User: The target is a thioesterase, with this sequence: MENLYFDYVLRTRYGETDQMGVIYYGNYPQYLELGRVEWLRSLGISYKEMEKEGVMLPVVSLHIDYKKPAFYDELITIRTQLKELPSSKITFDYQIINEKGEVISTANTTLVFVDVNTWRPVRCPQRILAAIQQKMKS

The starting nanobody, numbered sequentially like the target, is: QVQLQESGGGLVQAGGSLRLSCAASGTTVSSNHMGWYRQAPGKERELVAGILRDGGTNYADSVKSRFTISRDNAKNTVYLQMNSLKPEDTAVYYCAALNLLDEDKNYWGQGTQVTVSS

Folding the sequences together gives this model.
């Protein structure tokens, strides 16, 4: 899935730091959320519109490896990549990259396409699958 | 090893209120997607309210604004506050710890009867 990644850049904030003067590890899931939300937007897909169409996308697993600290007022890049074609689930791999180009964290999330009324799994919506497949061709 | 125990059901007049509790053991409510379901005689079990691991909630249209799902992580318990009850809310109410990938792996409580008289 080499051509199915998206880089989102954000600047870390003072309120995200811990007592040790580095970005508190508990903020990283929010950074991952930003990455995958923007990855979907790059294909013309928003969570809000998907939910209006009756499908939600909850996280069912999350794994983060913390390799190096992040610091206040740095630009970090959240590189989000699709791991495999979606089924009833969609899996992302992440790299968090600092201004020096170092990978400071890696992560993985699995989400499930779920009917909003029944909370039962459904297949990835065809519109989303088509957008992914179209991107793979380019 | 995971066990869910519902309580708080009973007989109530239309317009009344009940609060259902679901105490969990063998898991934590904060680490799970949790749901309240109900099943009336002759009907299939249906989702009433759900609370995702991240705290997001959802409700069936028939109970919107009348029912509230919540959780207390210190007591390891999920609640369903049911207000403005109607006879059509009469059912056995079940708590579930949800496996969103495979419904057959959901953990279910034994259920608690709610009966709403007119």
């Amino acid at each position: 899935m080499e051509n199915l990644y998206f880089d989102y850049v954000l600047r870390t904030r003072y309120g995200e730091t811990d007592q040790m003067g580095v970005i508190y590890y508990g903020n990283y899931p929010q950074y991952l959320e930003l990455g995958r939300v923007e990855w979907l937007r790059s294909l013309g897909i928003s969570y809000k519109e998907m939910e209006k169409e009756g499908v939600m996308l909850p996280v069912v697993s999350l794994h983060i490896d913390y390799k190096k600290p992040a610091f206040y007022d740095e630009l970090i890049t959240i590189r989000t990549q699709l791991k495999e074609l979606p089924s009833s689930k969609i899996t992302f791999d992440y790299q968090i990259i600092n201004e020096k180009g170092e990978v400071i964290s890696t992560a993985n999330t699995t989400l499930v396409f779920v009917d909003v009324n029944t909370w039962r799994p459904v297949r990835c919506p065809q519109r989303i699958l088509a957008a992914i497949q179209q991107k793979m061709k380019s | 090893q995971v066990q869910l125990q519902e309580s708080g059901g009973g007989l109530v007049q239309a317009g009344g209120s009940l609060r259902l509790s679901c105490a969990a053991s063998g898991t934590t409510v904060s680490s799970n997607h949790m749901g309240w379901y109900r099943q009336a005689p002759g009907k299939e079990r249906e989702l009433v309210a759900g609370i995702l691991r991240d705290g997001g909630t959802n409700y069936a249209d028939s109970v919107k604004s009348r029912f509230t799902i919540s959780r207390d992580n210190a007591k390891n318990t999920v609640y369903l506050q049911m207000n403005s009850l109607k006879p059509e809310d009469t059912a056995v109410y079940y708590c579930a710890a949800l496996n969103l990938l495979d419904e057959d792996k959901n953990y279910w409580g034994q259920g608690t009867q709610v009966t709403v008289s007119s």

Advisor: All structures and shifts in binding here are computed predictions, with no measurement to confirm them.

User: What does E103A do? The binder's E103, in CDR3, packs against the target's R120 and forms a salt bridge with it.

Advisor: The mutant is less likely to bind, by the model, and has no reliable pose. Alanine is probably too short to reach R120. The starting design remains the incumbent.

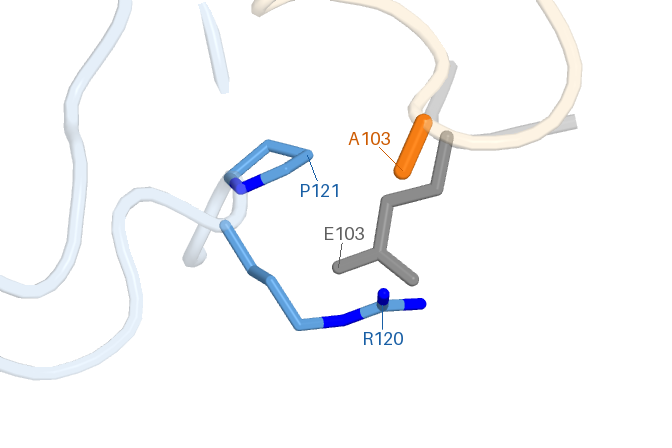
E103A beside the target's R120 and P121, with the old side chain gray, the new one orange and target residues blue. The close-ups each come from a single predicted structure, whose polar contacts are dashed; the discussion ignores those that don't recur across predictions.

User: And N99D? This CDR3 asparagine has no consistent contact with the target.

Advisor: Predicted binding is essentially unchanged. Aspartate makes no lasting contact either, so its charge seems to matter little here.

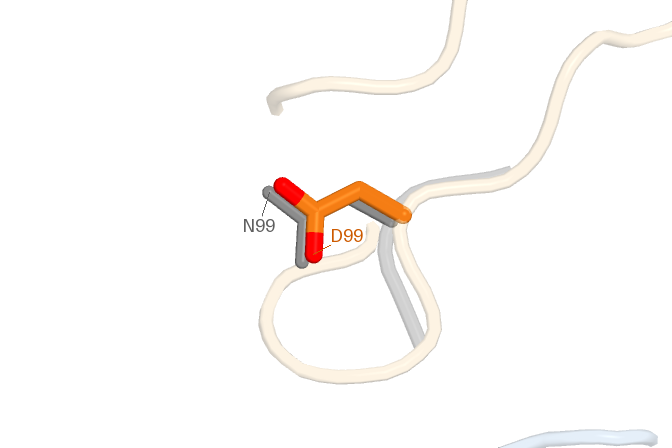
N99D, with no target residue near enough to draw.

User: R53 in CDR2 hydrogen-bonds to the backbone of the target's V59. What about R53K?

Advisor: The model finds it about as likely to bind as the incumbent. Lysine loses the hydrogen bond and only grazes the target's V60, suggesting the bond adds little.

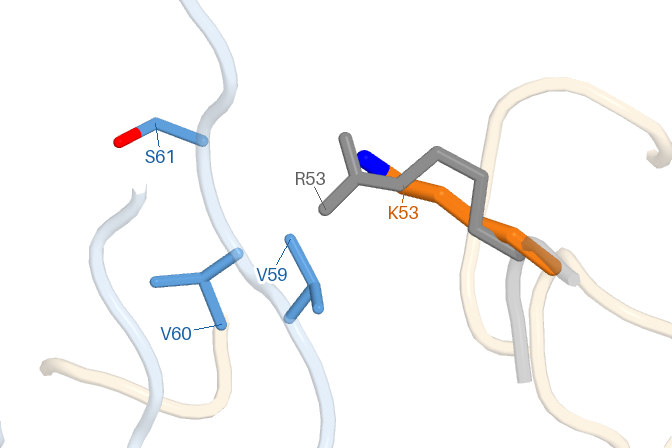
R53K near the target's V59, V60 and S61.

User: L52G removes a CDR2 side chain that rests on the target's M56, P58 and W119. What happens?

Advisor: The prediction hardly moves. Glycine just brushes W119, and the binder's H33 loses its hydrogen bond to the target's V59 backbone. New contacts may compensate: binder N58 bonds to the target's V116 backbone, while binder L100 and E103 reach the target's V112 and P121, respectively.

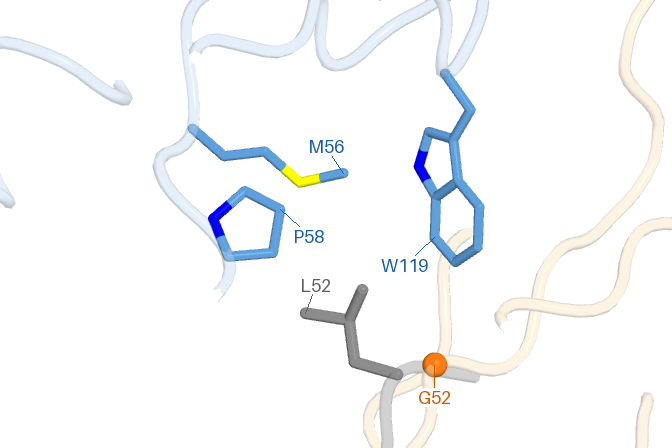
L52G with the target's M56, P58 and W119.

User: How about E103W, replacing the glutamate that pairs with the target's R120?

Advisor: The modelled chance of binding holds level. Tryptophan packs on R120 without a salt bridge. The binder's Y37 gains a backbone hydrogen bond to target T118, and its H33 loses the one to target V59. Given the alanine result, reach may matter more than charge here.

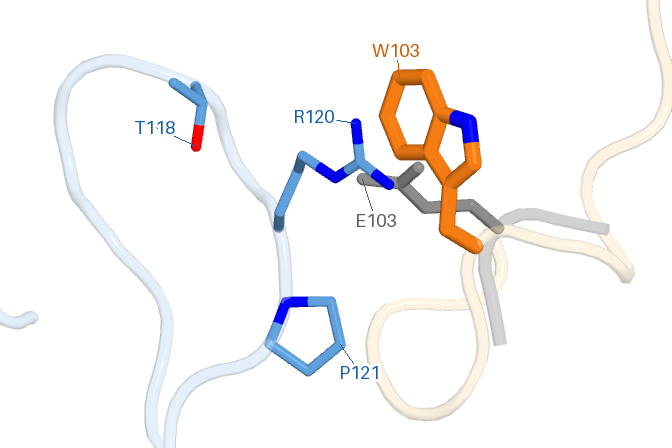
E103W with the target's T118, R120 and P121.

User: G50 in CDR2 only skims the target's W119. How does G50L fare?

Advisor: It is far less likely to bind, by the model, which cannot place it confidently. Leucine probably crowds the space that W119 occupies.

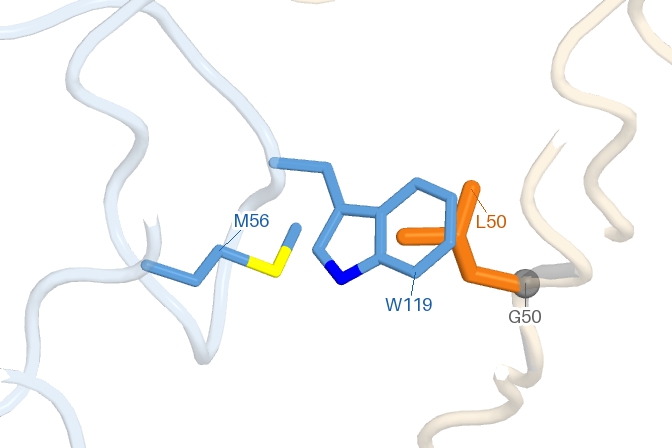
G50L laid onto the earlier design's pose, near the target's M56 and W119.

User: The binder's N58, also in CDR2, lies against the target's W119. What does N58D do?

Advisor: Binding becomes much less likely in the model, and no dependable pose emerges. The shape is nearly the same, so the likely cause is a negative charge shielded from water beside the tryptophan ring.

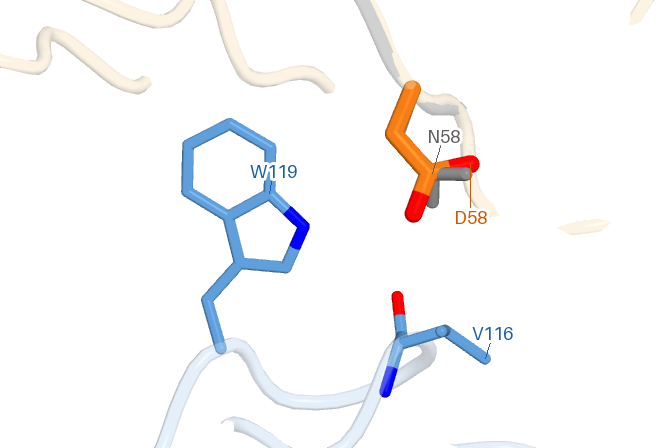
N58D laid onto the earlier design's pose, beside the target's V116 and W119.

User: And L101P? This CDR3 leucine touches the target's K89 and V112.

Advisor: The model rates this mutant far less likely to bind and leaves its position uncertain. Proline has less reach and restricts the backbone, which may distort the loop.

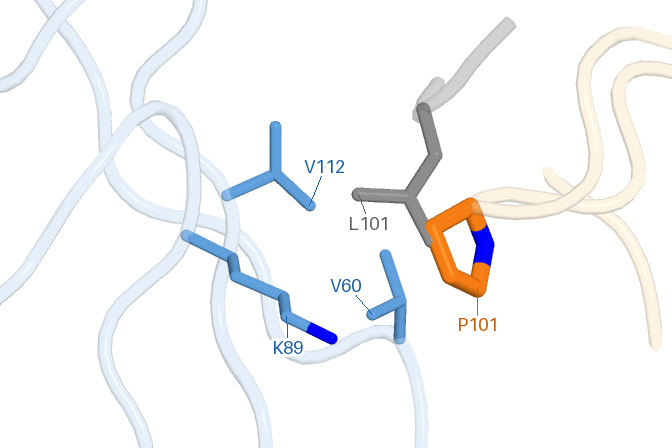
L101P laid onto the earlier design's pose, with the target's V60, K89 and V112.

User: Its neighbor L100 sits on the target's P58, V114 and W119. What about L100A?

Advisor: The predicted likelihood of binding drops sharply, with no trustworthy pose. A methyl group presumably cannot cover this hydrophobic patch. The starting design is still the incumbent.

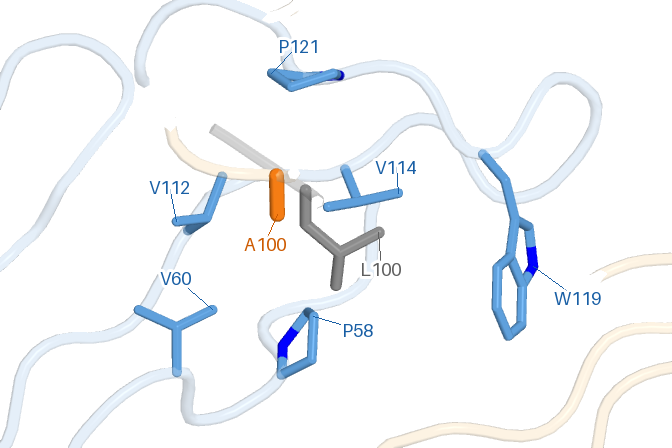
L100A among the target's P58, V60, V112, V114, W119 and P121.

User: N58Y puts a ring where the binder's asparagine meets the target's W119. What follows?

Advisor: By the model, it is neither more nor less likely to bind. Tyrosine packs against the target's V116, N117 and W119 and hydrogen-bonds to N117. There is apparently room, though the added contacts bring no clear benefit.

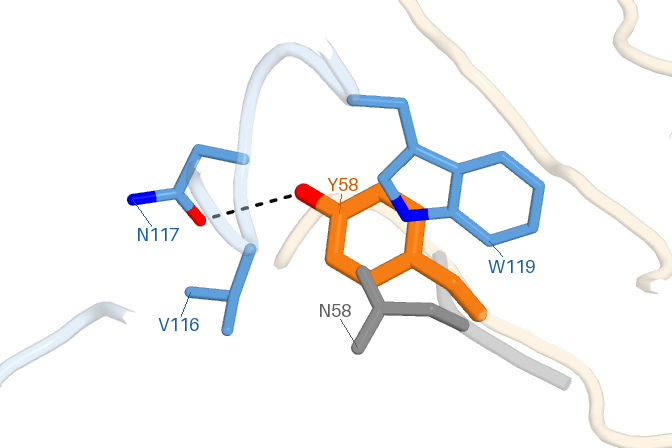
N58Y with the target's V116, N117 and W119.

User: What about L52F, at the leucine touching the target's M56, P58 and W119?

Advisor: It ties with the incumbent in the prediction. Phenylalanine keeps the same partners, while binder L100 picks up target V112 and binder E103 picks up target P121. With glycine also tolerated, size seems unimportant here.

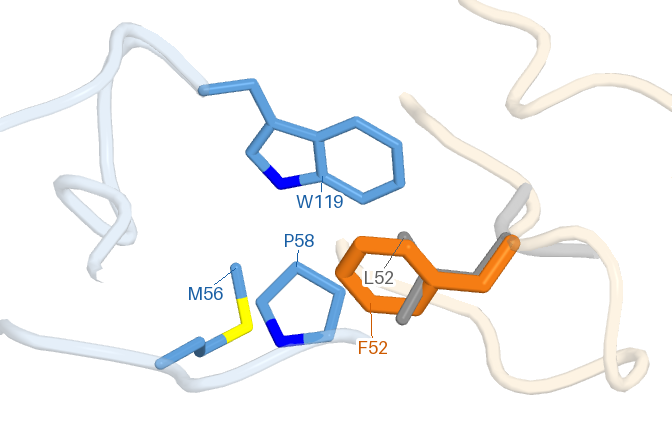
L52F against the target's M56, P58 and W119.

User: R53L replaces the arginine that bonds to the target's V59 backbone. How does it compare?

Advisor: This mutant is more likely to bind, by the model, and becomes the incumbent. Leucine only grazes V59, and the binder's framework L47 loses contact with target T118, so the contacts don't explain the gain. Since lysine made no difference, shedding a positive charge beside the target's valines may help.

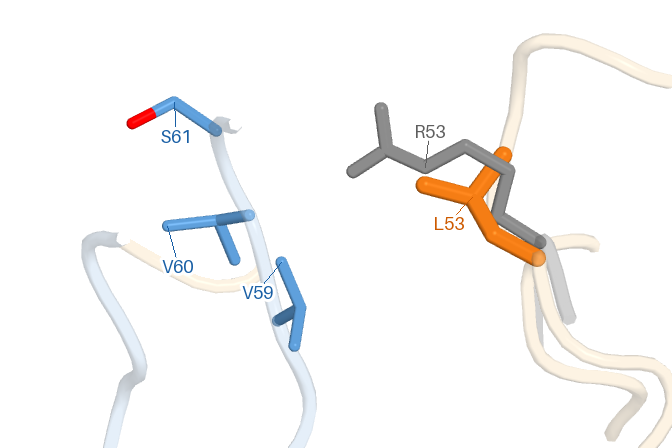
R53L near the target's V59, V60 and S61.

User: In this incumbent, L101 packs against the target's V112. What does L101F do?

Advisor: The model makes it less likely to bind, so leucine stays. Phenylalanine touches the target's K89 as well as V112, which doesn't account for the decline. Perhaps the rigid ring fits less comfortably.

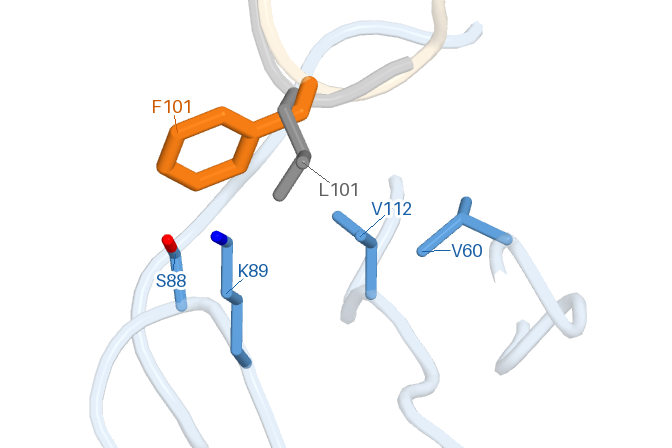
L101F with the target's V60, S88, K89 and V112.

User: And N58S, shortening the binder's asparagine beside the target's W119?

Advisor: The predicted odds of binding stay about the same. Serine still touches W119, and binder L100 gains contact with target V114. Small and large uncharged residues both fit, supporting charge as aspartate's problem.

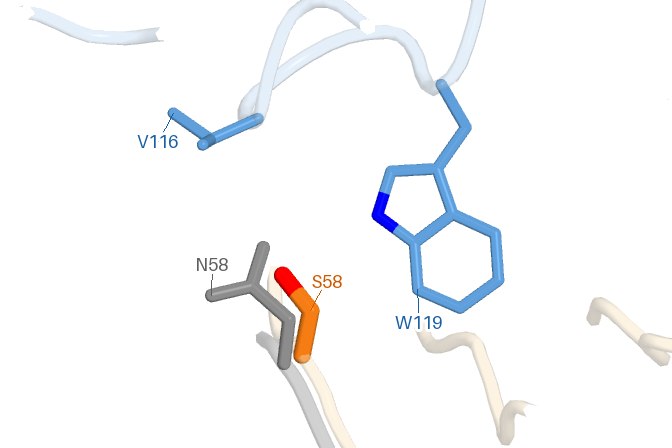
N58S beside the target's V116 and W119.

User: H33 in CDR1 hydrogen-bonds to the target's V59 backbone. What happens with H33F?

Advisor: Binding is more likely, by the model, and the substitution joins R53L in the incumbent. Phenylalanine trades the bond for packing on the target's P58 and V60, a nonpolar surface that probably suits it better.

Other contacts shift too. The binder's Y37 bonds to the target's T118 backbone, and its L47 touches T118 again. Binder L52 leaves target P58, while binder L100 leaves target P58 and W119 and gains V112.

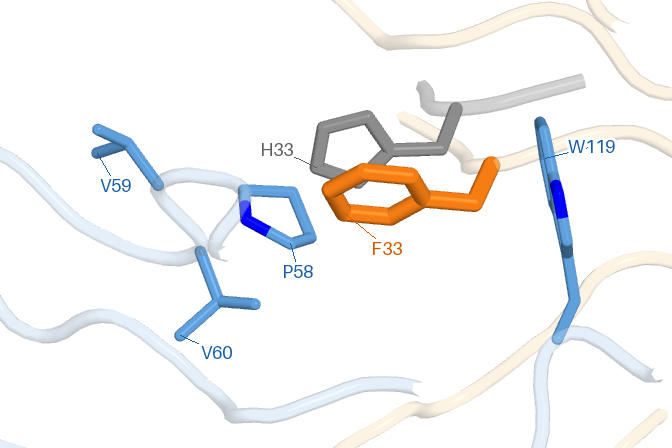
H33F with the target's P58, V59, V60 and W119.

User: The binder's L100 now rests on the target's V60, V112 and V114. What about L100F?

Advisor: The model judges it more likely to bind, making it the new incumbent. Phenylalanine keeps those valines and also reaches the target's P58 and W119, while binder L52 gains target M56. The ring seems to fill the patch that leucine partly covers and alanine would leave bare.

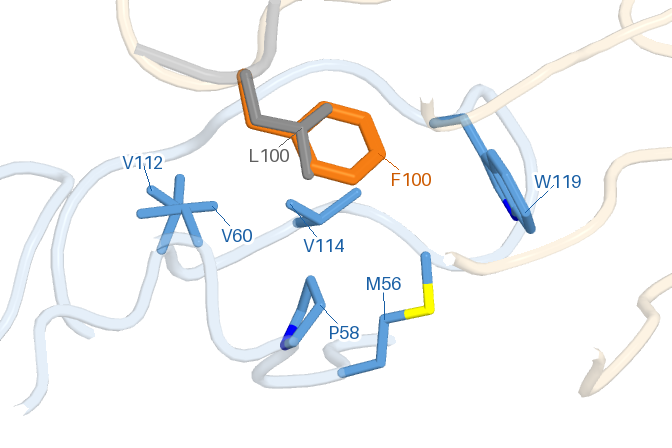
L100F among the target's M56, P58, V60, V112, V114 and W119.

User: L98 in CDR3 packs against the target's W119. How does L98K fare?

Advisor: It comes out less likely to bind in the model and is not kept. Lysine still touches W119, binder F33 now does too, and binder N58 bonds to the target's V116 backbone. The cost of partly burying a charge probably outweighs those additions.

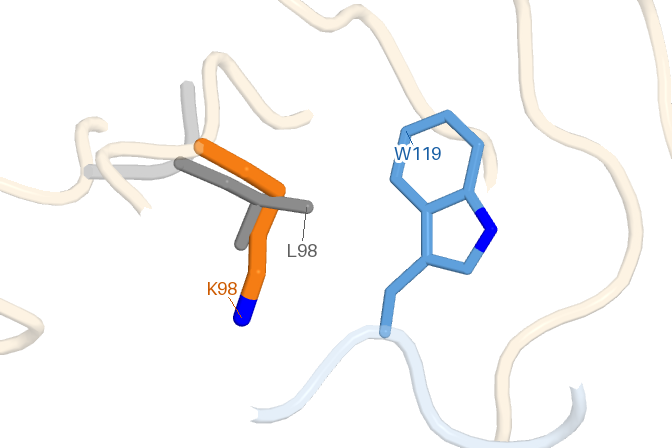
L98K beside the target's W119.

User: Which design is best overall?

Advisor: The one carrying H33F, R53L and L100F. By the model, it is far more likely to bind than the starting design, and its interface is confidently predicted.

Its sequence is: QVQLQESGGGLVQAGGSLRLSCAASGTTVSSNFMGWYRQAPGKERELVAGILLDGGTNYADSVKSRFTISRDNAKNTVYLQMNSLKPEDTAVYYCAALNFLDEDKNYWGQGTQVTVSS

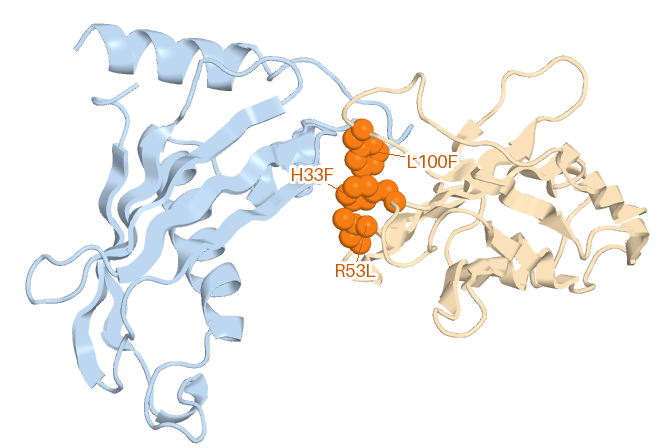
The final complex, with the target pale blue, the binder pale orange and the side chains that differ from the start as orange spheres.

User: What does this target want from a binder?

Advisor: The predictions favor hydrophobic cover for the target's P58, V60, V112, V114 and W119. On the binder, phenylalanine at 100 spans that patch, phenylalanine at 33 covers part of it, and leucine at 101 extends toward target K89. Leucine is also preferred to a basic residue at binder position 53.

The target's W119 is surrounded by the binder's L47, L52, N58, L98 and F100. Positions 52 and 58 tolerate a range of sizes, while neighboring position 50 appears to need the space glycine leaves. At the edge, binder Y37 bonds to the target's T118 backbone, and binder position 103 favors a side chain long enough to meet target R120, charged or not.

In the binder, the predictions argue against aspartate at 58 or lysine at 98 beside that tryptophan, bulk at 50, alanine at 100 or 103, and proline or phenylalanine at 101.